# Substitutions in a minibinder against a PadR family regulator

The target was a PadR family transcriptional regulator from Eubacteriales.

Target sequence: MSISSKPTNVQRSGTINGMRENMKKATTEMLVLFLLKQRSMYAYEMIREMARLSDGVFQFNTLYLAIYRLQGHGYVAENEKVITENNRTRVYFSITEEGLVYLQEITKEYRLITNTIDKMLQLDGAIYEEDAL

Starting binder sequence: MTEEEIKELILELLLEAQSREMNRIKARNPGDPKKVEREQDAAHDAFDEIYFRLVAFFKALDQ

Folding the sequences together gives this model.
Amino acid sequence: MSISSKPTNVQRSGTINGMRENMKKATTEMLVLFLLKQRSMYAYEMIREMARLSDGVFQFNTLYLAIYRLQGHGYVAENEKVITENNRTRVYFSITEEGLVYLQEITKEYRLITNTIDKMLQLDGAIYEEDAL
Amino acid sequence: MTEEEIKELILELLLEAQSREMNRIKARNPGDPKKVEREQDAAHDAFDEIYFRLVAFFKALDQ
């Protein structure tokens, strides 16, 4: 391959997988902050916990990217390096005070948006006066 | 592409490399979930170190 810009429509609109990936991307930062609110974790620990708590629905393709962005905004910090029993370095991440405020705000916004969408979808076939089915 | 989009693409490639290695570890240890977990933890630590080196490099570029 030469210069690959993305192959045309690799993440296709109009597919179930594309919709799922968009929903995962839209919520990954919120869910990372949620996990770190519970306790400090290293990155792979977060991957395992997300998979466990979501019954495998959430497959992280962008965890490092989410951590990178959240650190850049000051919402996540590196806690401390820990040397494991196998003499390997492990870095734990923690949520910051600013991150806690942000998590509260985006959780509230997420619930507003999802409740609104759910209400709209419940109007199917009942939006207009002439709709008898 | 912007500089930030390039950095983010690099991090996506790191995650892809990690995912392939985790799958390879699973494939070579069928029926041994404890060994898979130990090897995946060790491999993950190596990818974490690469991530931190990349982030340090990104910060140096911004100066």
């Amino acid at each position: 391959m030469s210069i690959s810009s993305k192959p045309t429509n690799v993440q296709r609109s109009g597919t179930i997988n594309g919709m799922r990936e968009n929903m995962k991307k839209a919520t990954t930062e919120m869910l990372v902050l949620f996990l770190l609110k519970q306790r400090s974790m290293y990155a792979y620990e977060m991957i395992r916990e997300m998979a466990r708590l979501s019954d495998g629905v959430f497959q992280f393709n962008t965890l490092y990217l989410a951590i990178y962005r959240l650190q850049g905004h000051g919402y996540v910090a590196e806690n401390e390096k820990v040397i494991t029993e196998n003499n390997r370095t492990r870095v734990y991440f923690s949520i910051t005070e600013e991150g806690l405020v942000y998590l509260q705000e985006i959780t509230k916004e997420y619930r507003l948006i999802t409740n609104t969408i759910d209400k709209m979808l419940q109007l199917d076939g009942a939006i207009y006066e002439e709709d008898a089915l | 592409m912007t500089e930030e989009e390039i950095k983010e693409l690099i991090l996506e490639l790191l995650l892809e490399a990690q995912s392939r290695e985790m799958n390879r570890i699973k494939a070579r240890n069928p029926g041994d979930p404890k060994k898979v977990e130990r090897e995946q933890d060790a491999a993950h630590d190596a990818f974490d170190e690469i991530y931190f080196r990349l982030v340090a490099f990104f910060k140096a570029l911004d100066q």

All structures and outcomes described here were computed, not measured.

## Around target Y64, R88 and R48

Step 1 was Y51A, on binder helix 2. Y51 had rested against target Y64 and Y68 and hydrogen-bonded to Q71. Introduced into the starting design, the substitution produced a loss in predicted binding and was discarded. The binder could no longer be placed on the target with confidence, so no new contacts could be read. Alanine was probably too small to replace a ring lying against the target's tyrosines.

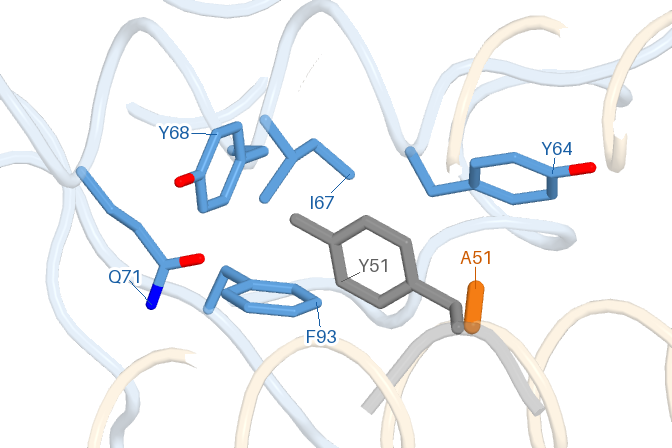
Y51A, with the old side chain in gray, the new one in orange and target Y64, I67, Y68, Q71 and F93 in blue. Here and below, any dashes link polar atoms that lie close in one sampled model; only those that persist from model to model count as bonds in the text.

Step 2 looked at A42Q, on helix 2, where alanine had only grazed target R88. The predicted call was no real effect on binding, and alanine stayed. Glutamine found no stable partner, suggesting that this position lay at the margin of the interface.

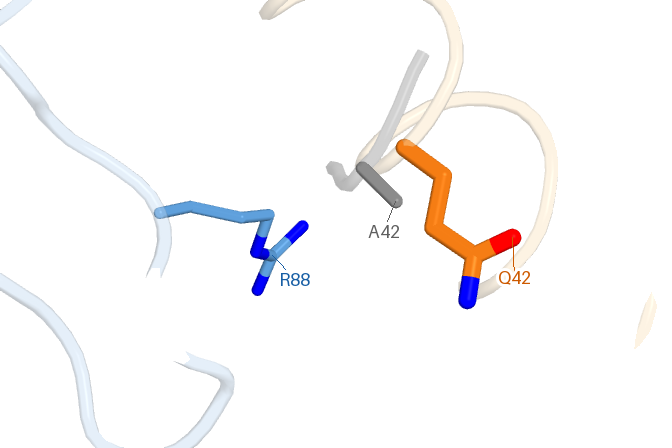
A42Q beside target R88.

Step 3 was L15D, on helix 1, where leucine had leaned on target loop residues N61 and T62. Carrying it, the binder improved in predicted binding and became the best design so far. D15 hydrogen-bonded to target T62 and to the backbone of Y64 and L65. Those backbone groups lie at the start of a target helix, where exposed amides favor a negatively charged acceptor, so aspartate probably capped the helix in a way leucine could not.

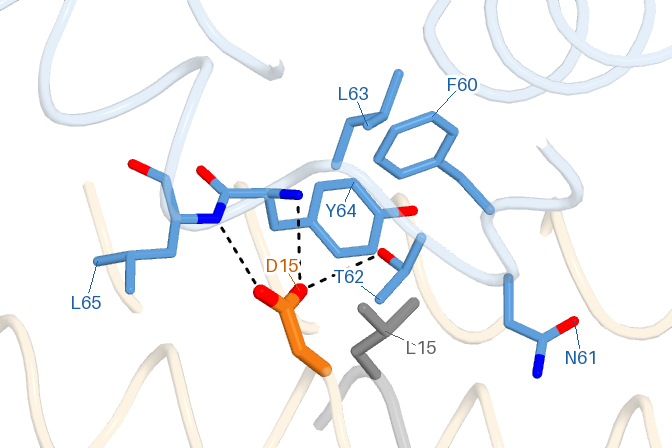
L15D with the target stretch from F60 to L65.

Step 4, E37D, shortened a helix 2 side chain that had formed a salt bridge with target R48. By the prediction, it probably improved binding, and it was carried forward with L15D. D37 kept the bridge and added a hydrogen bond to target Y44, while binder M22 and N23 gained contact with target N61. The shorter chain may have held its carboxylate where it could reach both the arginine and the tyrosine.

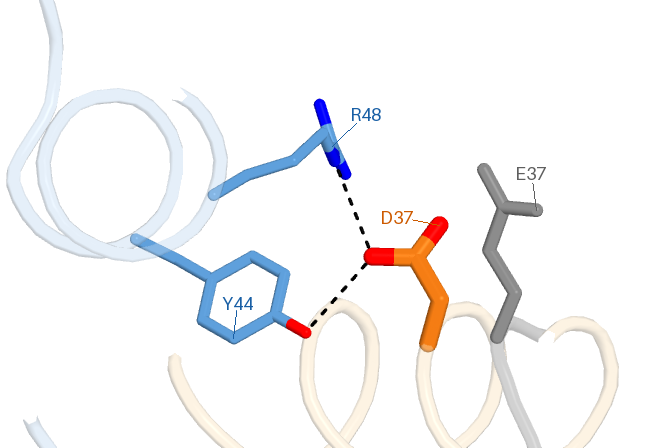
E37D with target Y44 and R48.

Step 5 tried A42E at the alanine that skimmed target R88. The variant showed no gain and no loss in computed binding and was set aside. Glutamate, too, only brushed the arginine. Having an opposite charge nearby was apparently not enough to form a salt bridge.

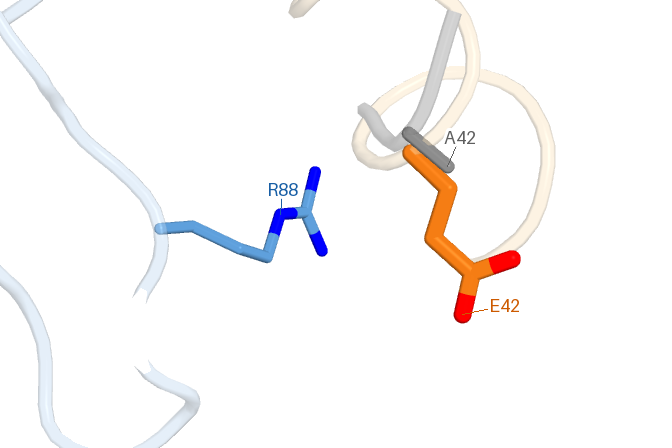
A42E beside target R88.

Step 6 was H44E, on helix 2, where histidine had sat against target Y44. The model suggested that this left affinity about where it was, and histidine was retained. E44 still met target Y44 and added a hydrogen bond to Y64, but binder Q18 and M22 lost contacts with target N61. The gains and losses may have cancelled.

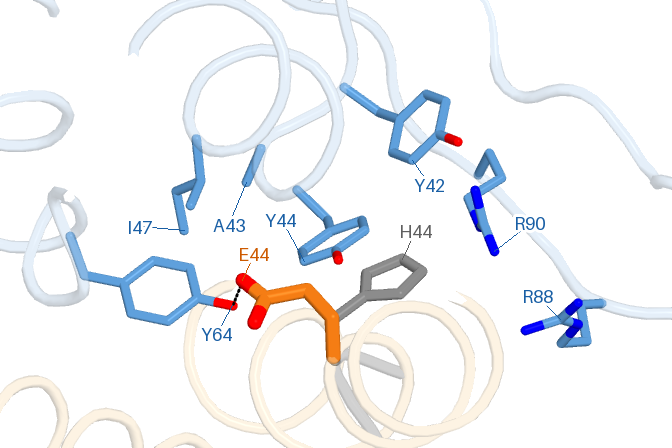
H44E among target A43, Y44, I47 and Y64.

## Helix 1 and the target's tyrosines

Step 7 was E4D, near the start of helix 1, where glutamate had hydrogen-bonded to target Y68. Introduced into the best design so far, it produced no net change in predicted binding and was not kept. D4 made no lasting contact, while binder V55 settled against target Y68. The original hydrogen bond seemed dispensable.

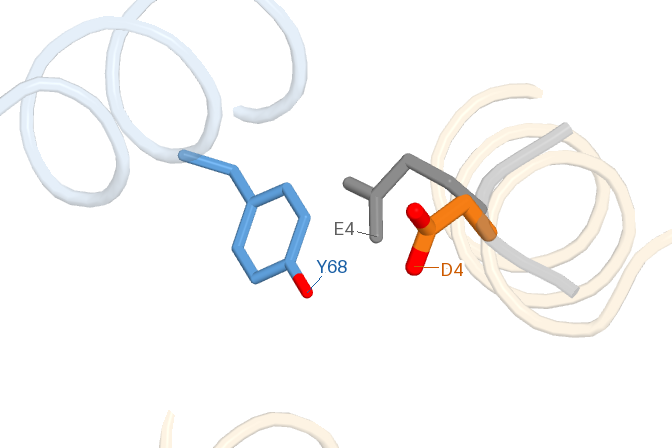
E4D near target Y68.

Step 8 examined Q18K, on helix 1. Q18 had hydrogen-bonded to target T62 and the backbone of N61, and had lain against T62 and Y64. The predicted call was unchanged binding, so glutamine remained. Lysine preserved most of these contacts and bonded to target Y64 in place of T62. Either long polar side chain appeared able to serve here.

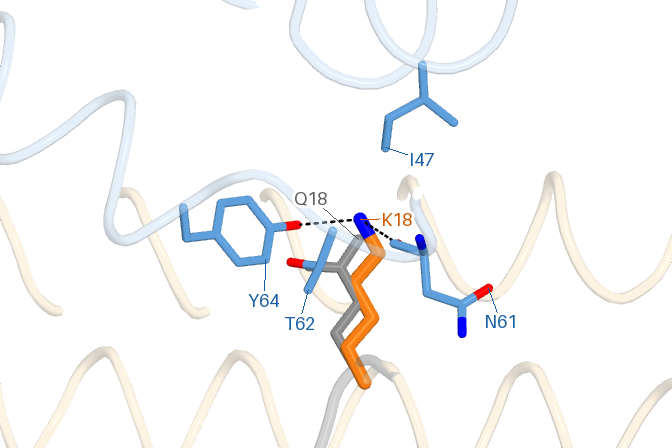
Q18K with target I47, N61, T62 and Y64.

Step 9 was D41F, on helix 2. D41 had formed salt bridges with target R48, R88 and R90, hydrogen-bonded to Y42 and R88, and touched Y44. With phenylalanine there, the binder was essentially unchanged in modelled binding, and D41 stayed. The ring lay against target Y42, Y44 and R90. Aromatic packing may have made up for the lost salt bridges, which often contribute modestly on an exposed surface because water competes for the charges.

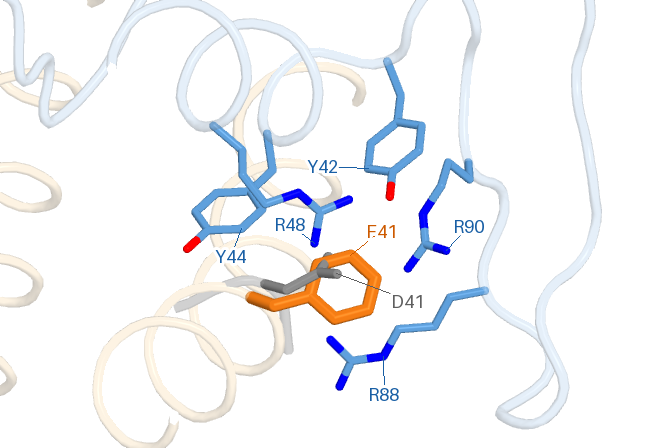
D41F among target Y42, Y44, R48, R88 and R90.

Step 10 was L11R, on helix 1, where leucine had nestled against target L65 and Y68. The prediction was that it impaired binding severely, and it was discarded. R11 touched target Y68 but no longer L65, and binder E4 and E8 also lost contacts with that patch. A long, charged side chain probably fitted this hydrophobic surface poorly and disturbed its neighbors along the helix.

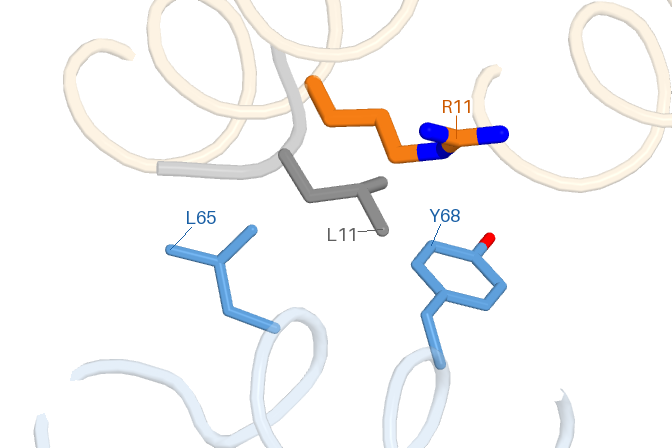
L11R with target L65 and Y68.

Step 11, Y51F, removed the hydroxyl from the helix 2 tyrosine that met target Y64 and Y68 and hydrogen-bonded to Q71. The variant gave neither gain nor loss in predicted binding, and tyrosine was kept. F51 lost the hydrogen bond but lay against target Y64, I67 and Y68. Taken with Y51A, this suggested that the ring mattered much more than its hydroxyl.

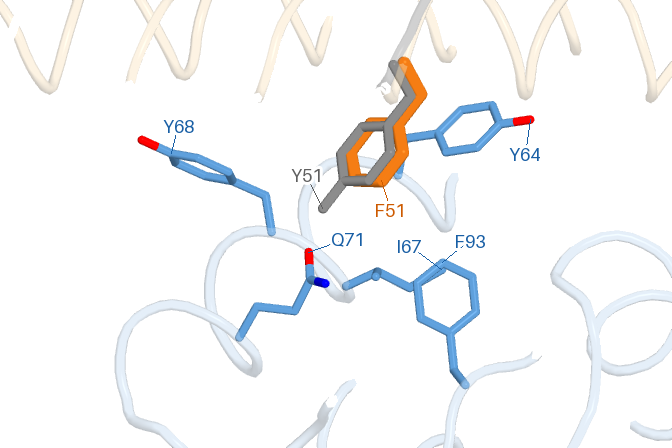
Y51F with target Y64, I67, Y68, Q71 and F93.

Step 12 was M22N, on helix 1, where methionine had rested on target N61. The model left affinity roughly where it had been, and the substitution was not adopted. Asparagine hardly reached target N61, and binder D15 and Q18 lost some contacts with the same loop, although D15 gained one with target Y64. The methionine contact probably contributed little.

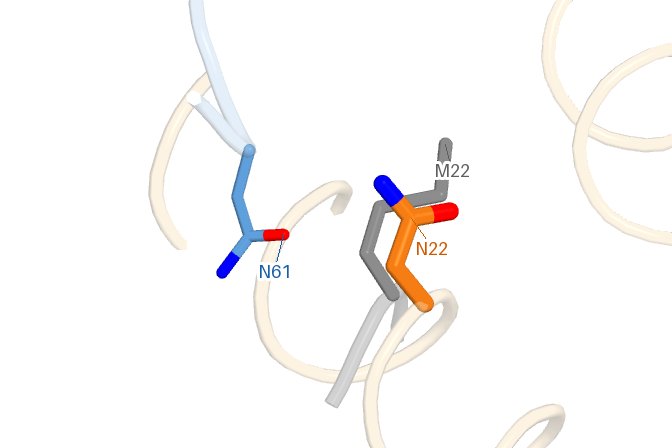
M22N beside target N61.

## The acidic face of helix 2

Step 13 was D37W, replacing the aspartate that bonded to target Y44 and paired with R48. Placed in the best design so far, it produced a loss in predicted binding and was dropped. Tryptophan made only glancing contact with either residue. Its bulk apparently offered nothing to replace a well-placed carboxylate.

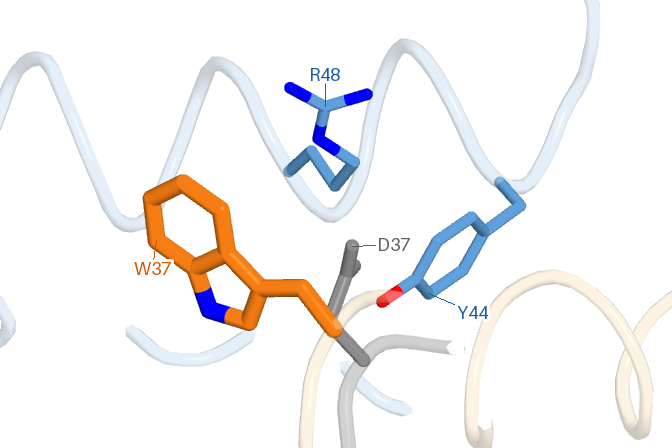
D37W with target Y44 and R48.

Step 14 looked at L11F and D48L together. Binder L11 had touched target L65 and Y68, while binder D48 had hydrogen-bonded to target Y64 through both side chain and backbone. The predicted call was reduced binding, and neither substitution was kept. F11 retained the leucine's partners, whereas L48 left target Y64 for R90 and V91. Losing the bonds to Y64 was a plausible cause, but so was crowding by the larger F11, and neither change was tested alone.

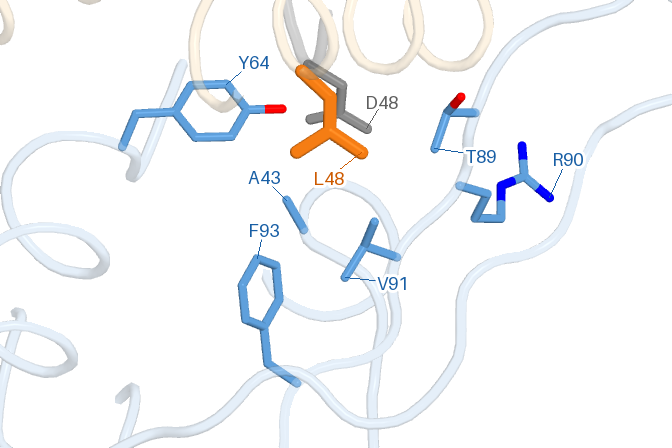
D48L with target A43, Y64, R90, V91 and F93.

Step 15 combined D37E and D41E, lengthening the aspartates that had engaged target Y42, Y44, R48, R88 and R90. Carrying both, the binder was impaired in computed binding, so the aspartates stayed. E37 scarcely reached target Y44 or R48. E41 kept target Y44, R48 and R90 but lost Y42 and R88. Since charge was unchanged, geometry was the likely cause. That agreed with step 4, though each substitution's share remained unknown.

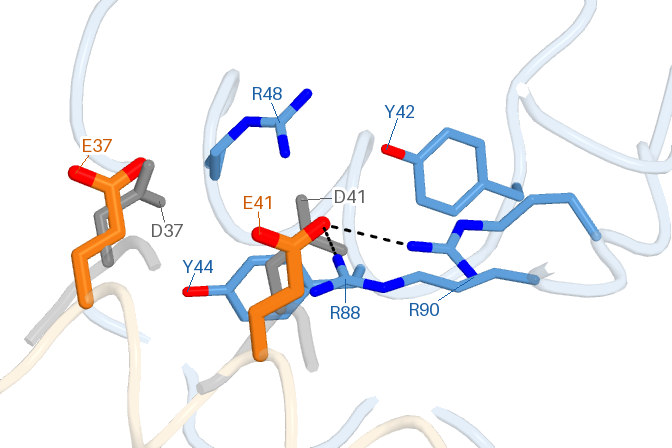
D37E and D41E with target Y42, Y44, R48, R88 and R90.

Step 16 paired E4K with D41G. E4 had bonded to target Y68, and D41 had sat among target Y42, Y44 and the nearby arginines. As modelled, the pair probably impaired binding, and it was discarded. K4 had no consistent partner, and G41 only brushed target Y44. Unlike phenylalanine, glycine offered almost no packing in exchange for the salt bridges, and it can destabilize a helix. The charge reversal at binder position 4 could also have contributed.

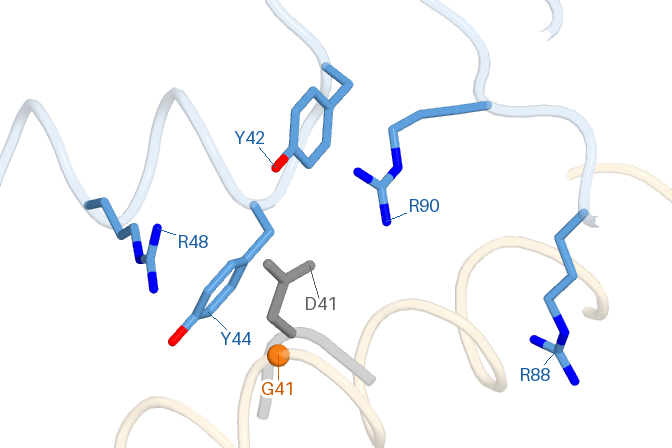
D41G with target Y42, Y44, R48, R88 and R90.

## Between target Y64 and Y44

Step 17 was L14M, on helix 1, where leucine had lain against target Y64. The variant brought no predicted gain or loss in binding, and leucine remained. Methionine met the same ring, probably as a comparable hydrophobic partner. Binder D15 lost its bonds to the backbone of target Y64 and L65, and the contacts did not explain why that carried no clear cost.

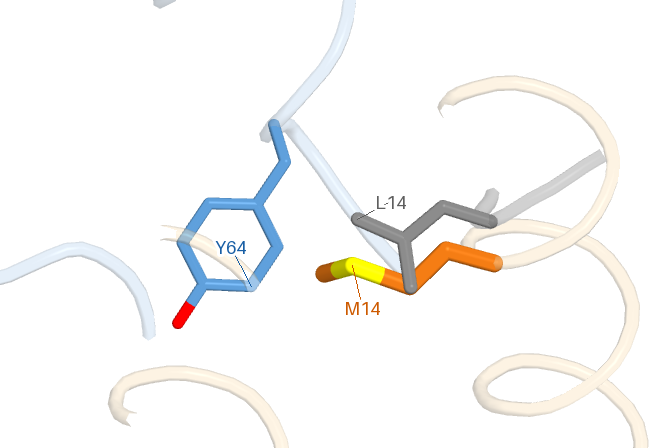
L14M beside target Y64.

Step 18 combined Q40G and H44F on helix 2. Both old residues had touched target Y44, and Q40 had also hydrogen-bonded to it. The model suggested that the pair left affinity higher than before, and this became the best design so far. G40 made little contact, while F44 reached across target A43, Y44, I47 and Y64. Binder D15 traded its hydrogen bond to target T62 for one to the backbone of L63. Broader hydrophobic packing or a small repositioning allowed by glycine could have helped, and the pair did not distinguish them.

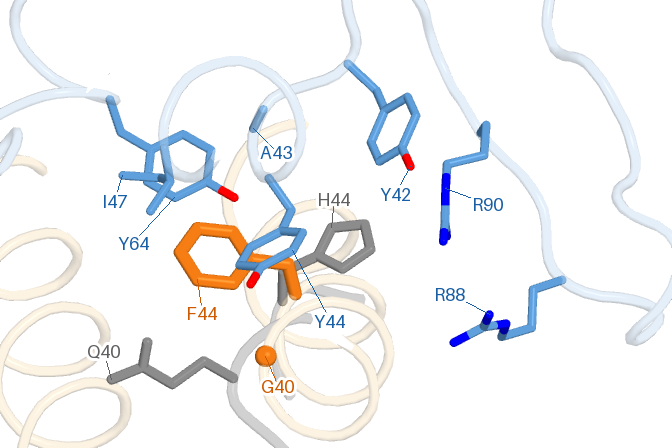
Q40G and H44F among target A43, Y44, I47 and Y64.

Step 19, F44S, removed the ring that had spanned target A43, Y44, I47 and Y64. Introduced into the best design so far, it produced no net change in predicted binding, and F44 was retained. Serine touched only target Y44, while binder D41 gained a salt bridge with target R48 and binder V55 met target Y68. Those contacts may have compensated, or G40 may have mattered more than its own contacts implied. The previous gain could not be assigned to the ring alone.

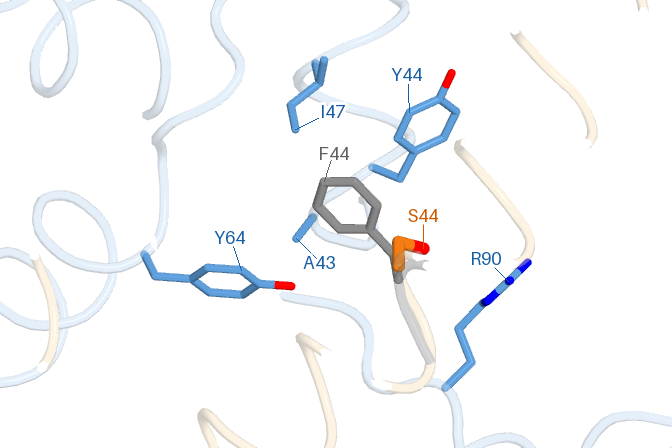
F44S with target A43, Y44, I47, Y64 and R90.

## The whole interface

The best design overall came from step 18 and carried L15D, E37D, Q40G and H44F. Its predicted binding was far better than that of the starting design, and its interface was modelled with confidence.

Final binder sequence: MTEEEIKELILELLDEAQSREMNRIKARNPGDPKKVDREGDAAFDAFDEIYFRLVAFFKALDQ

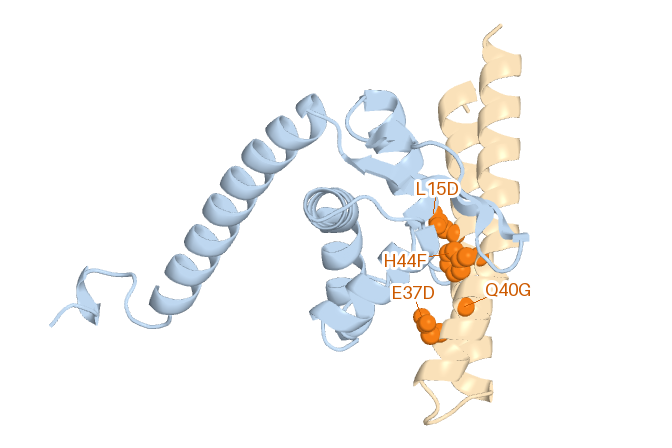
The final complex, with the target in pale blue, the binder in pale orange and the side chains that differ from the start as orange spheres.

The predictions favored a binder that covered target Y64, L65 and Y68 with nonpolar side chains: leucine at binder position 11, an aromatic ring at 51, and leucine or methionine at 14. They also favored short acids at particular sites, with aspartate at 15 facing the start of the target helix and aspartate at 37 meeting target Y44 and R48. Keeping binder D48 against target Y64 looked prudent, although that evidence came from a double substitution.

Binder position 41 accepted either aspartate or phenylalanine against the target's tyrosines and arginines. G40 and F44 were favored as a pair, yet serine then did about as well at 44. The single substitutions tried at binder positions 4, 18, 22 and 42 made little difference.

The predictions weighed most heavily against arginine at binder position 11, and also against alanine at 51 and glutamate or tryptophan at 37. They likewise disfavored L11F with D48L, D37E with D41E, and E4K with D41G, each judged only as a combination.